User: The target is the small subunit of a bacterial 3-isopropylmalate dehydratase: MIVEGSVLAIPRANIDTDQIIPARYLTRIDAAGMGVHLFEGMPDGERLLAQHPGASIVVTGENFGCGSSREHAAWALLDRGFKAVIAPSFARIFHENAYTNALVPVIVPQTIVDGLMSARHIAIDVDGETLRADGGEPIPFGLDALRKHFILGGGFLNYLNAKIPAVRAWEAAR

The starting design is an 82-residue minibinder: SGIVFRYIGDMITYTQKGKYDALREAIKEFAKELEKYFDKDKVEKLEEKILSVVDKFESGEIESKMATQDIVALIVLFFDEN

Modelled complex:
């Protein structure tokens, strides 16, 4: 699985869930239409998105997705067309929600993130756990071995739906 | 529903309620049931992985939602592979 696209660079630490998706949108039960509200809680969010039309890779600072626990932050990114976030760290609950929803959470050291801020295009090899900026040398990263299956399956619910038939077949055979 | 889904349901309930001892006991009972049908070494590896998730949940390393997803994911993967 290759995840690739143009870059939206946001060189700021501690981008919280209110900045990613304002709390007034939290009554929704699915991702549909949330992408138009992405980064509405940031003063320059509309400008950043307009300057990078069709971007699908976020490169940003440490502790991305901090604040309130809300799956809606991952939904807003995905609905807008983002496929991955590259950062030095993620807030724990956002990191879990990224895996659950197949938003690829790439952790690399700050020094590497700083170099990626000027990249135009990034290609992420999810299976190989490497990325390349602008056709450069491979940069390794790590994914959780179990939760990588959620990304490869297109999210936890899709993973579950693909695997449940084996359980049902075993149950029926008894 | 069948026996596997009954054990999964119990594990989800105990996880949501933070009943760590009941959760571990349900996992051990499930493993004993699976040993009737599957290679003991493979079942013991599954049990070890699930109990490791419970340890992380009890220590606060992961939240109950992620613990639920990890437990269910390990079980359905086991049946897909075996």
């Amino acid at each position: 699985m290759i995840v690739e696209g143009s870059v939206l660079a946001i060189p700021r630490a501690n981008i919280d869930t209110d900045q990613i998706i304002p709390a007034r949108y939290l009554t929704r039960i699915d991702a549909a239409g949330m992408g138009v509200h992405l980064f509405e809680g940031m003063p320059d969010g509309e400008r950043l998105l307009a300057q990078h039309p069709g971007a699908s890779i976020v490169v940003t600072g440490e502790n991305f997705g901090c604040g309130s626990s809300r799956e809606h932050a991952a939904w807003a990114l995905l609905d807008r067309g983002f496929k991955a976030v590259i950062a030095p760290s993620f807030a724990r609950i956002f990191h879990e929600n990224a895996y659950t929803n197949a938003l690829v959470p790439v952790i690399v050291p700050q020094t590497i993130v700083d170099g990626l801020m000027s990249a135009r295009h990034i290609a992420i090899d999810v299976d190989g756990e490497t990325l390349r900026a602008d056709g450069g040398e491979p940069i390794p990263f790590g994914l959780d071995a179990l939760r990588k299956h959620f990304i490869l399956g297109g999210g936890f619910l899709n993973y579950l739906n693909a695997k449940i038939p084996a359980v049902r077949a075993w149950e029926a055979a008894r | 529903s069948g026996i596997v889904f009954r054990y999964i349901g119990d594990m989800i309930t105990y996880t949501q309620k933070g009943k760590y001892d009941a959760l571990r006991e349900a996992i051990k009972e499930f493993a004993k049931e699976l040993e009737k049908y599957f290679d003991k070494d493979k079942v013991e590896k599954l049990e070890e992985k699930i109990l490791s998730v419970v340890d992380k949940f009890e220590s606060g390393e992961i939240e109950s939602k992620m613990a639920t997803q990890d437990i269910v994911a390990l079980i359905v993967l086991f049946f897909d592979e075996n």

Where do they meet?

Advisor: The target site is mostly helical. It runs from E71, R92, E96 and T100, across a largely nonpolar patch around L146, F150, F156 and Y159, to V167, W170 and E171. The binder covers much of it with helix 4, where K65, D70 and D80 form salt bridges with target E71, R147 and K163, respectively. The binder's N-terminus lies by target E171. All structures here are modeled, so every effect on binding is a prediction, not a measurement.

User: What does the first step, Q69M, do?

Advisor: Q69M is expected to enhance affinity, and it becomes the parent, the design that further mutations build on. In binder helix 4, Q69 hydrogen-bonds to target T100 and rests against F156. Methionine gives up the hydrogen bond and packs against both, while binder M66 also reaches target T100. A nonpolar side chain probably suits the aromatic ring and threonine methyl group better than an amide does.

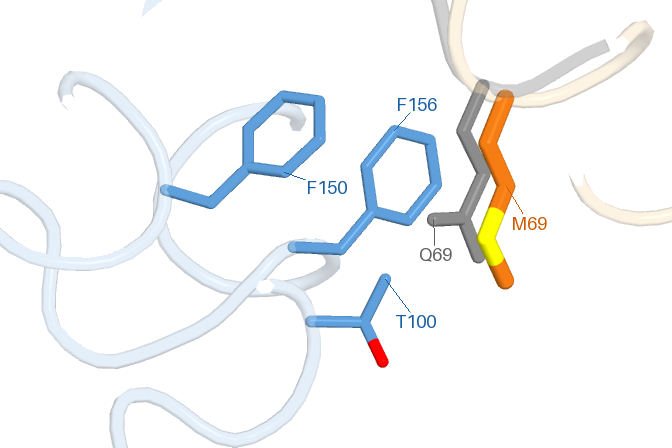
Q69M with target T100, F150 and F156, showing the old side chain in gray, the new one in orange and target residues in blue. Here and below, any dashes link polar atoms that lie close in one sampled model; the text goes by what most predictions agree on, which may be fewer bonds.

User: What about D80S, near the end of that helix?

Advisor: D80S is about level by the score, so the parent keeps D80. Serine still touches target K163 but loses the salt bridge, which suggests that this charge pair adds little.

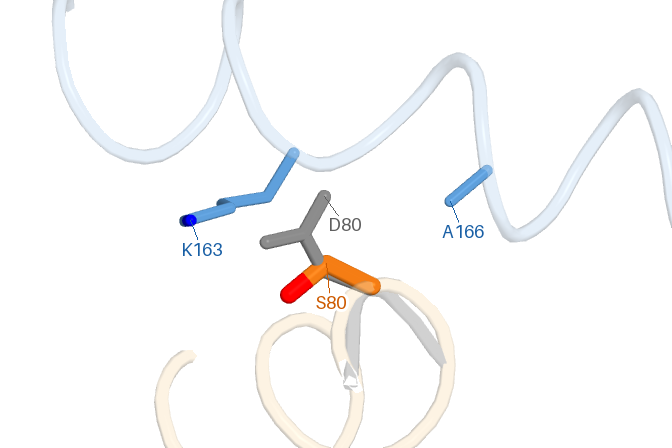
D80S beside target K163 and A166.

User: And G2N, in the binder's N-terminal loop?

Advisor: Predicted affinity hardly moves with G2N, and the parent stands. Glycine only grazes target E171, whereas N2 makes a backbone hydrogen bond to it, and binder S1 bonds to it too. Such bonds at a chain end may simply replace bonds to water.

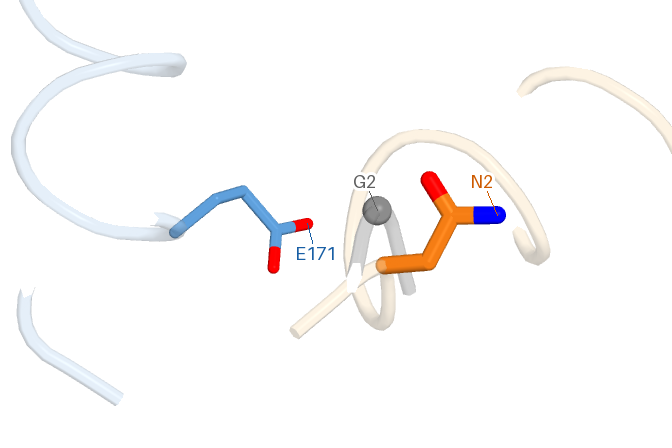
G2N near target E171.

User: How does V72L fare?

Advisor: V72L roughly ties with the parent by the score and is not kept. This helix 4 valine just brushes target L160, while leucine packs against L160 and F156. Binder L77 also meets target K163. The contacts don't explain why the fuller packing brings no gain.

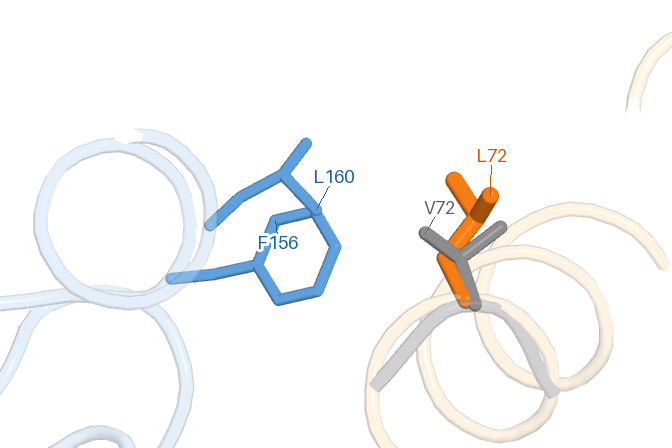
V72L with target F156 and L160.

User: What happens with I8M in helix 1?

Advisor: I8M is expected to leave affinity much the same, so I8 stays. Neither side chain makes a lasting contact with the target, and a new contact between binder F5 and target I164 brings no evident benefit.

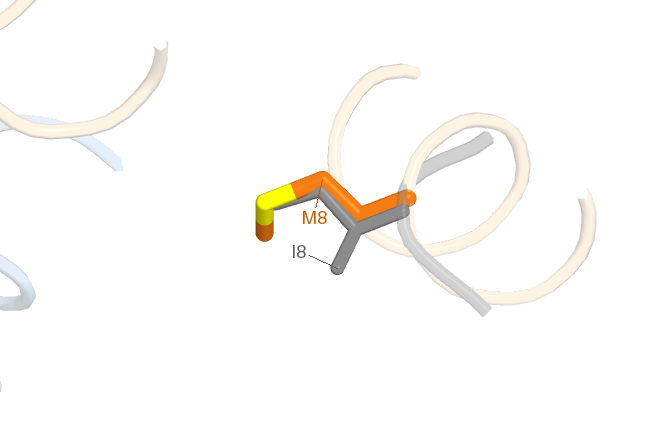
I8M, with no target residue close enough to be drawn.

User: Back on helix 4, what does D70M do?

Advisor: By the score, D70M is inferior, and it is dropped. Binder D70 lies against target L146 and forms a salt bridge with R147. Methionine touches both but has no charge to pair with the arginine, a likely cause of the decline. Contacts also shift elsewhere: among other changes, binder M66 leaves target T100 and binder V76 leaves target Y159.

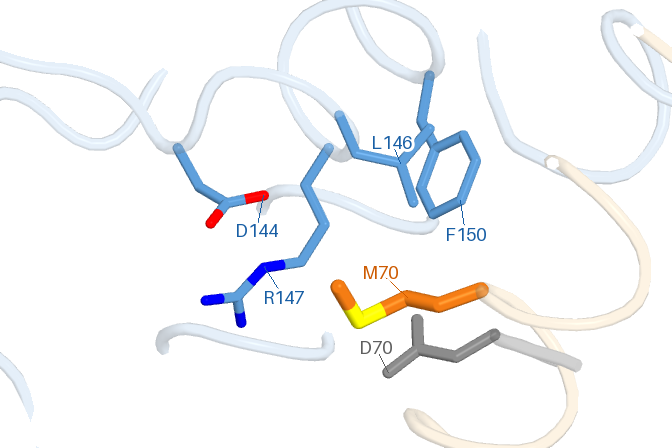
D70M among target D144, L146, R147 and F150.

User: And A73G, a turn further along?

Advisor: A73G is superior by the score, making a new parent that carries both Q69M and A73G. Alanine packs against target L146, F150 and Y159, whereas glycine keeps only the backbone hydrogen bond to Y159. Binder G60 also loses its backbone bond to target R92. These losses don't account for an improvement, though removing the methyl group may let the helix settle more comfortably.

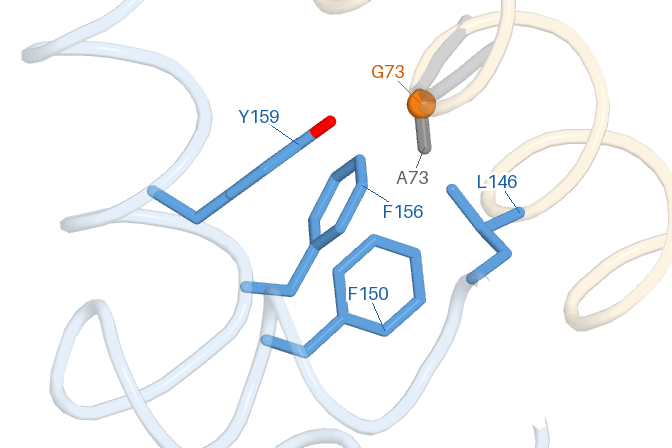
A73G facing target L146, F150, F156 and Y159.

User: What comes of F5M in helix 1?

Advisor: F5M makes little difference to expected affinity and is set aside. The binder's phenylalanine lies against target V167, R168 and E171. Methionine retains just the backbone hydrogen bond to E171, so the ring's packing seems dispensable.

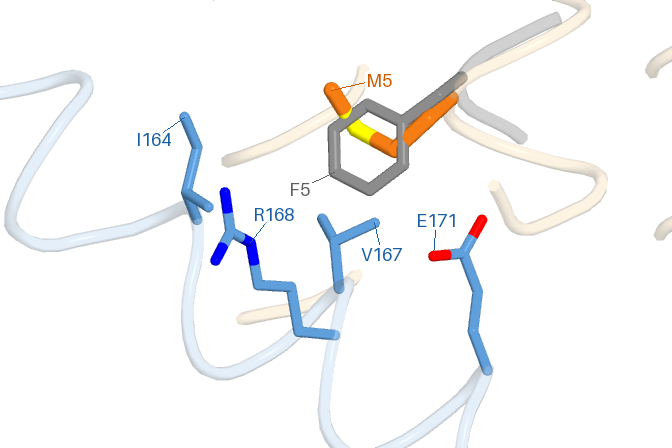
F5M with target I164, V167, R168 and E171.

User: How about F79P in helix 4?

Advisor: F79P is expected to reduce affinity, so the parent keeps F79. Its ring spans target A166, V167 and W170, while proline reaches only V167, although binder L34 now meets target W170. The lost packing may be responsible, and proline can also disturb a helix.

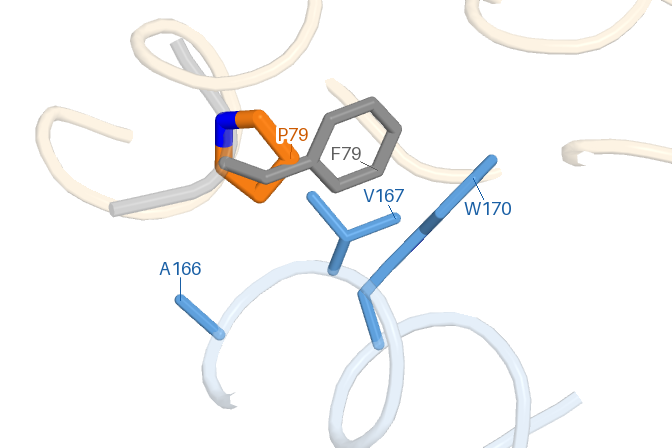
F79P beside target A166, V167 and W170.

User: And F79L at the same position?

Advisor: F79L is also inferior by the score and is discarded. Leucine likewise holds only target V167, while binder D80 picks up target A166. Since leucine suits helices well, the likelier explanation for both mutations is the loss of the ring's reach to target A166 and W170.

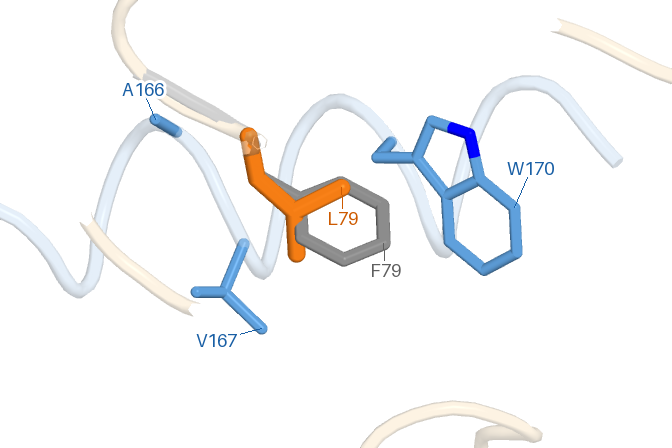
F79L beside target A166, V167 and W170.

User: What does I3S change?

Advisor: With I3S, predicted affinity stays about level, and the parent is unchanged. In helix 1, I3 makes a backbone hydrogen bond to target E171, and serine also hydrogen-bonds to that residue. Target R174 gains a backbone bond from binder G2 and a salt bridge from binder E33, but binder F79 loses target A166. These shifts may offset one another.

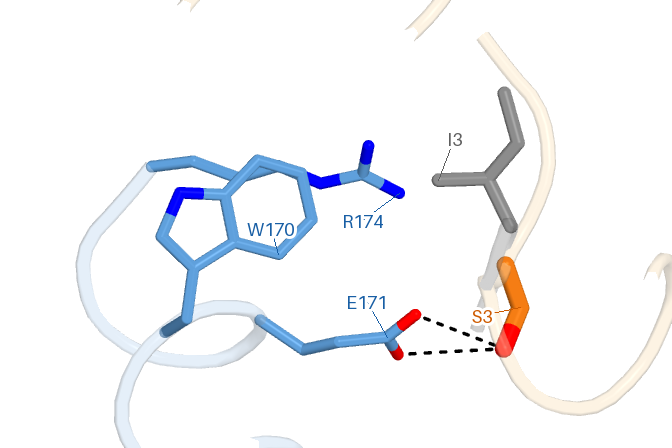
I3S near target W170, E171 and R174.

User: What about E61L, in the loop before helix 4?

Advisor: E61L is neither superior nor inferior by the score, so E61 remains. Glutamate only skims target R92 and E96. Leucine makes a backbone hydrogen bond to R92, apparently of little value.

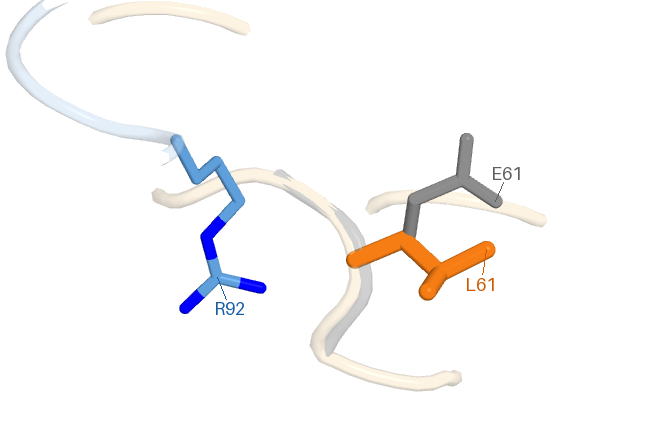
E61L with target R92.

User: How does G2H compare with the parent?

Advisor: No real change in affinity is expected from G2H, and it is not adopted. Like glycine, histidine scarcely reaches target E171. Binder G60 regains its backbone bond to target R92, with no apparent benefit.

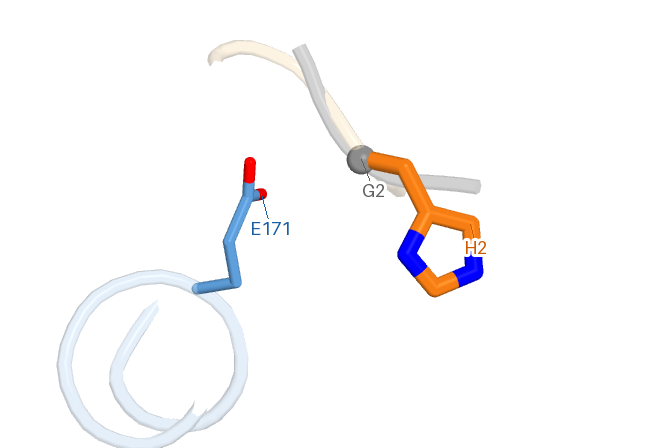
G2H near target E171.

User: And F5K?

Advisor: F5K comes out about even by the score, leaving F5 in place. As with methionine, packing against target V167, R168 and E171 disappears while the backbone bond to E171 survives. This supports the inference that the side chain matters little here.

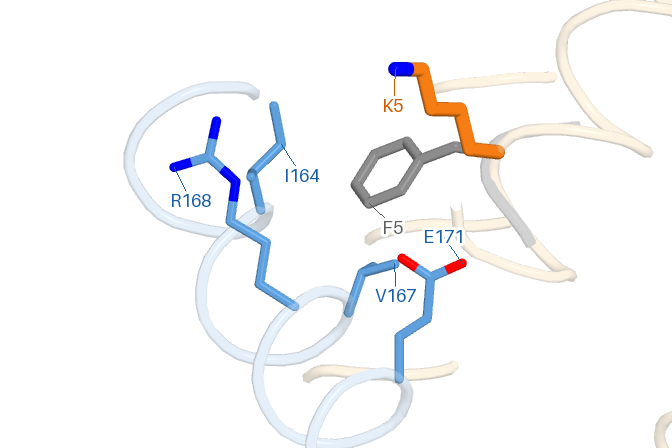
F5K with target I164, V167, R168 and E171.

User: What does the D70Y step do?

Advisor: D70Y is expected to reduce affinity sharply, and the parent keeps D70. Tyrosine packs against target L146, R147 and F150 and hydrogen-bonds to R147, but the aspartate's salt bridge is gone, and binder M66 loses touch with that arginine. Both replacements at this position remove the negative charge, which is probably the shared cost. The bulky ring may add crowding.

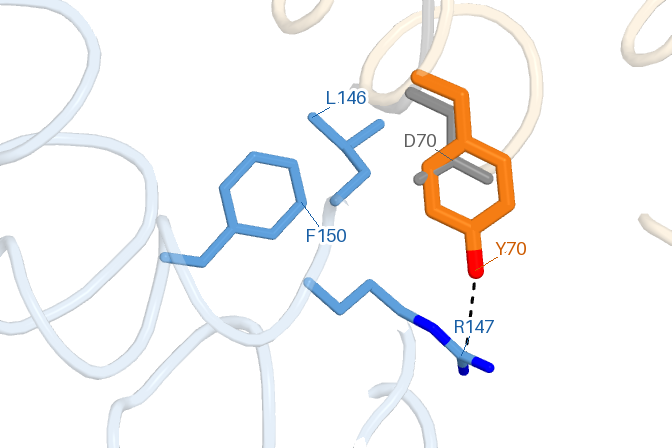
D70Y among target L146, R147 and F150.

User: Which design is best overall?

Advisor: The design with Q69M and A73G is superior to the start by the score, and its interface is predicted with confidence: SGIVFRYIGDMITYTQKGKYDALREAIKEFAKELEKYFDKDKVEKLEEKILSVVDKFESGEIESKMATMDIVGLIVLFFDEN

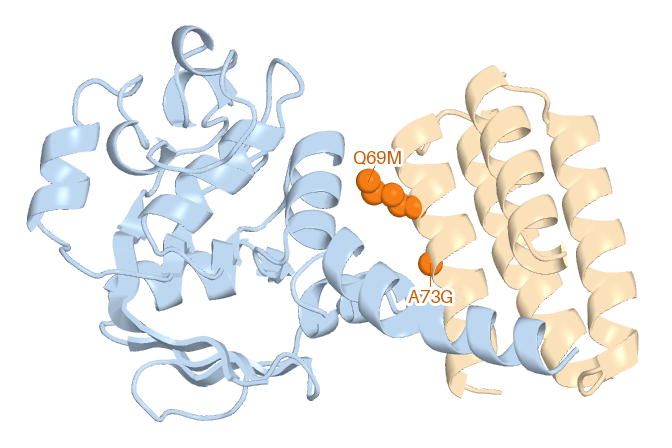
The whole final complex, with the target in pale blue, the binder in pale orange and the changes Q69M and A73G as orange spheres.

User: So what does this target want from a binder?

Advisor: The predictions favor an interface carried by binder helix 4. They prefer nonpolar methionine at 69 against target T100 and F156, negatively charged aspartate at 70 paired with target R147, tiny glycine at 73 by target Y159, and aromatic phenylalanine at 79 across target A166, V167 and W170. Binder V4, M66 and V76 add nonpolar packing in the model, though no step tests them.

The mutations tried at binder positions 2, 3, 5, 8, 61, 72 and 80 leave predicted affinity about the same, even when they add contacts. What the predictions disfavor is trading the charge at 70 for a larger neutral side chain, especially tyrosine, or replacing the ring at 79 with a smaller aliphatic residue.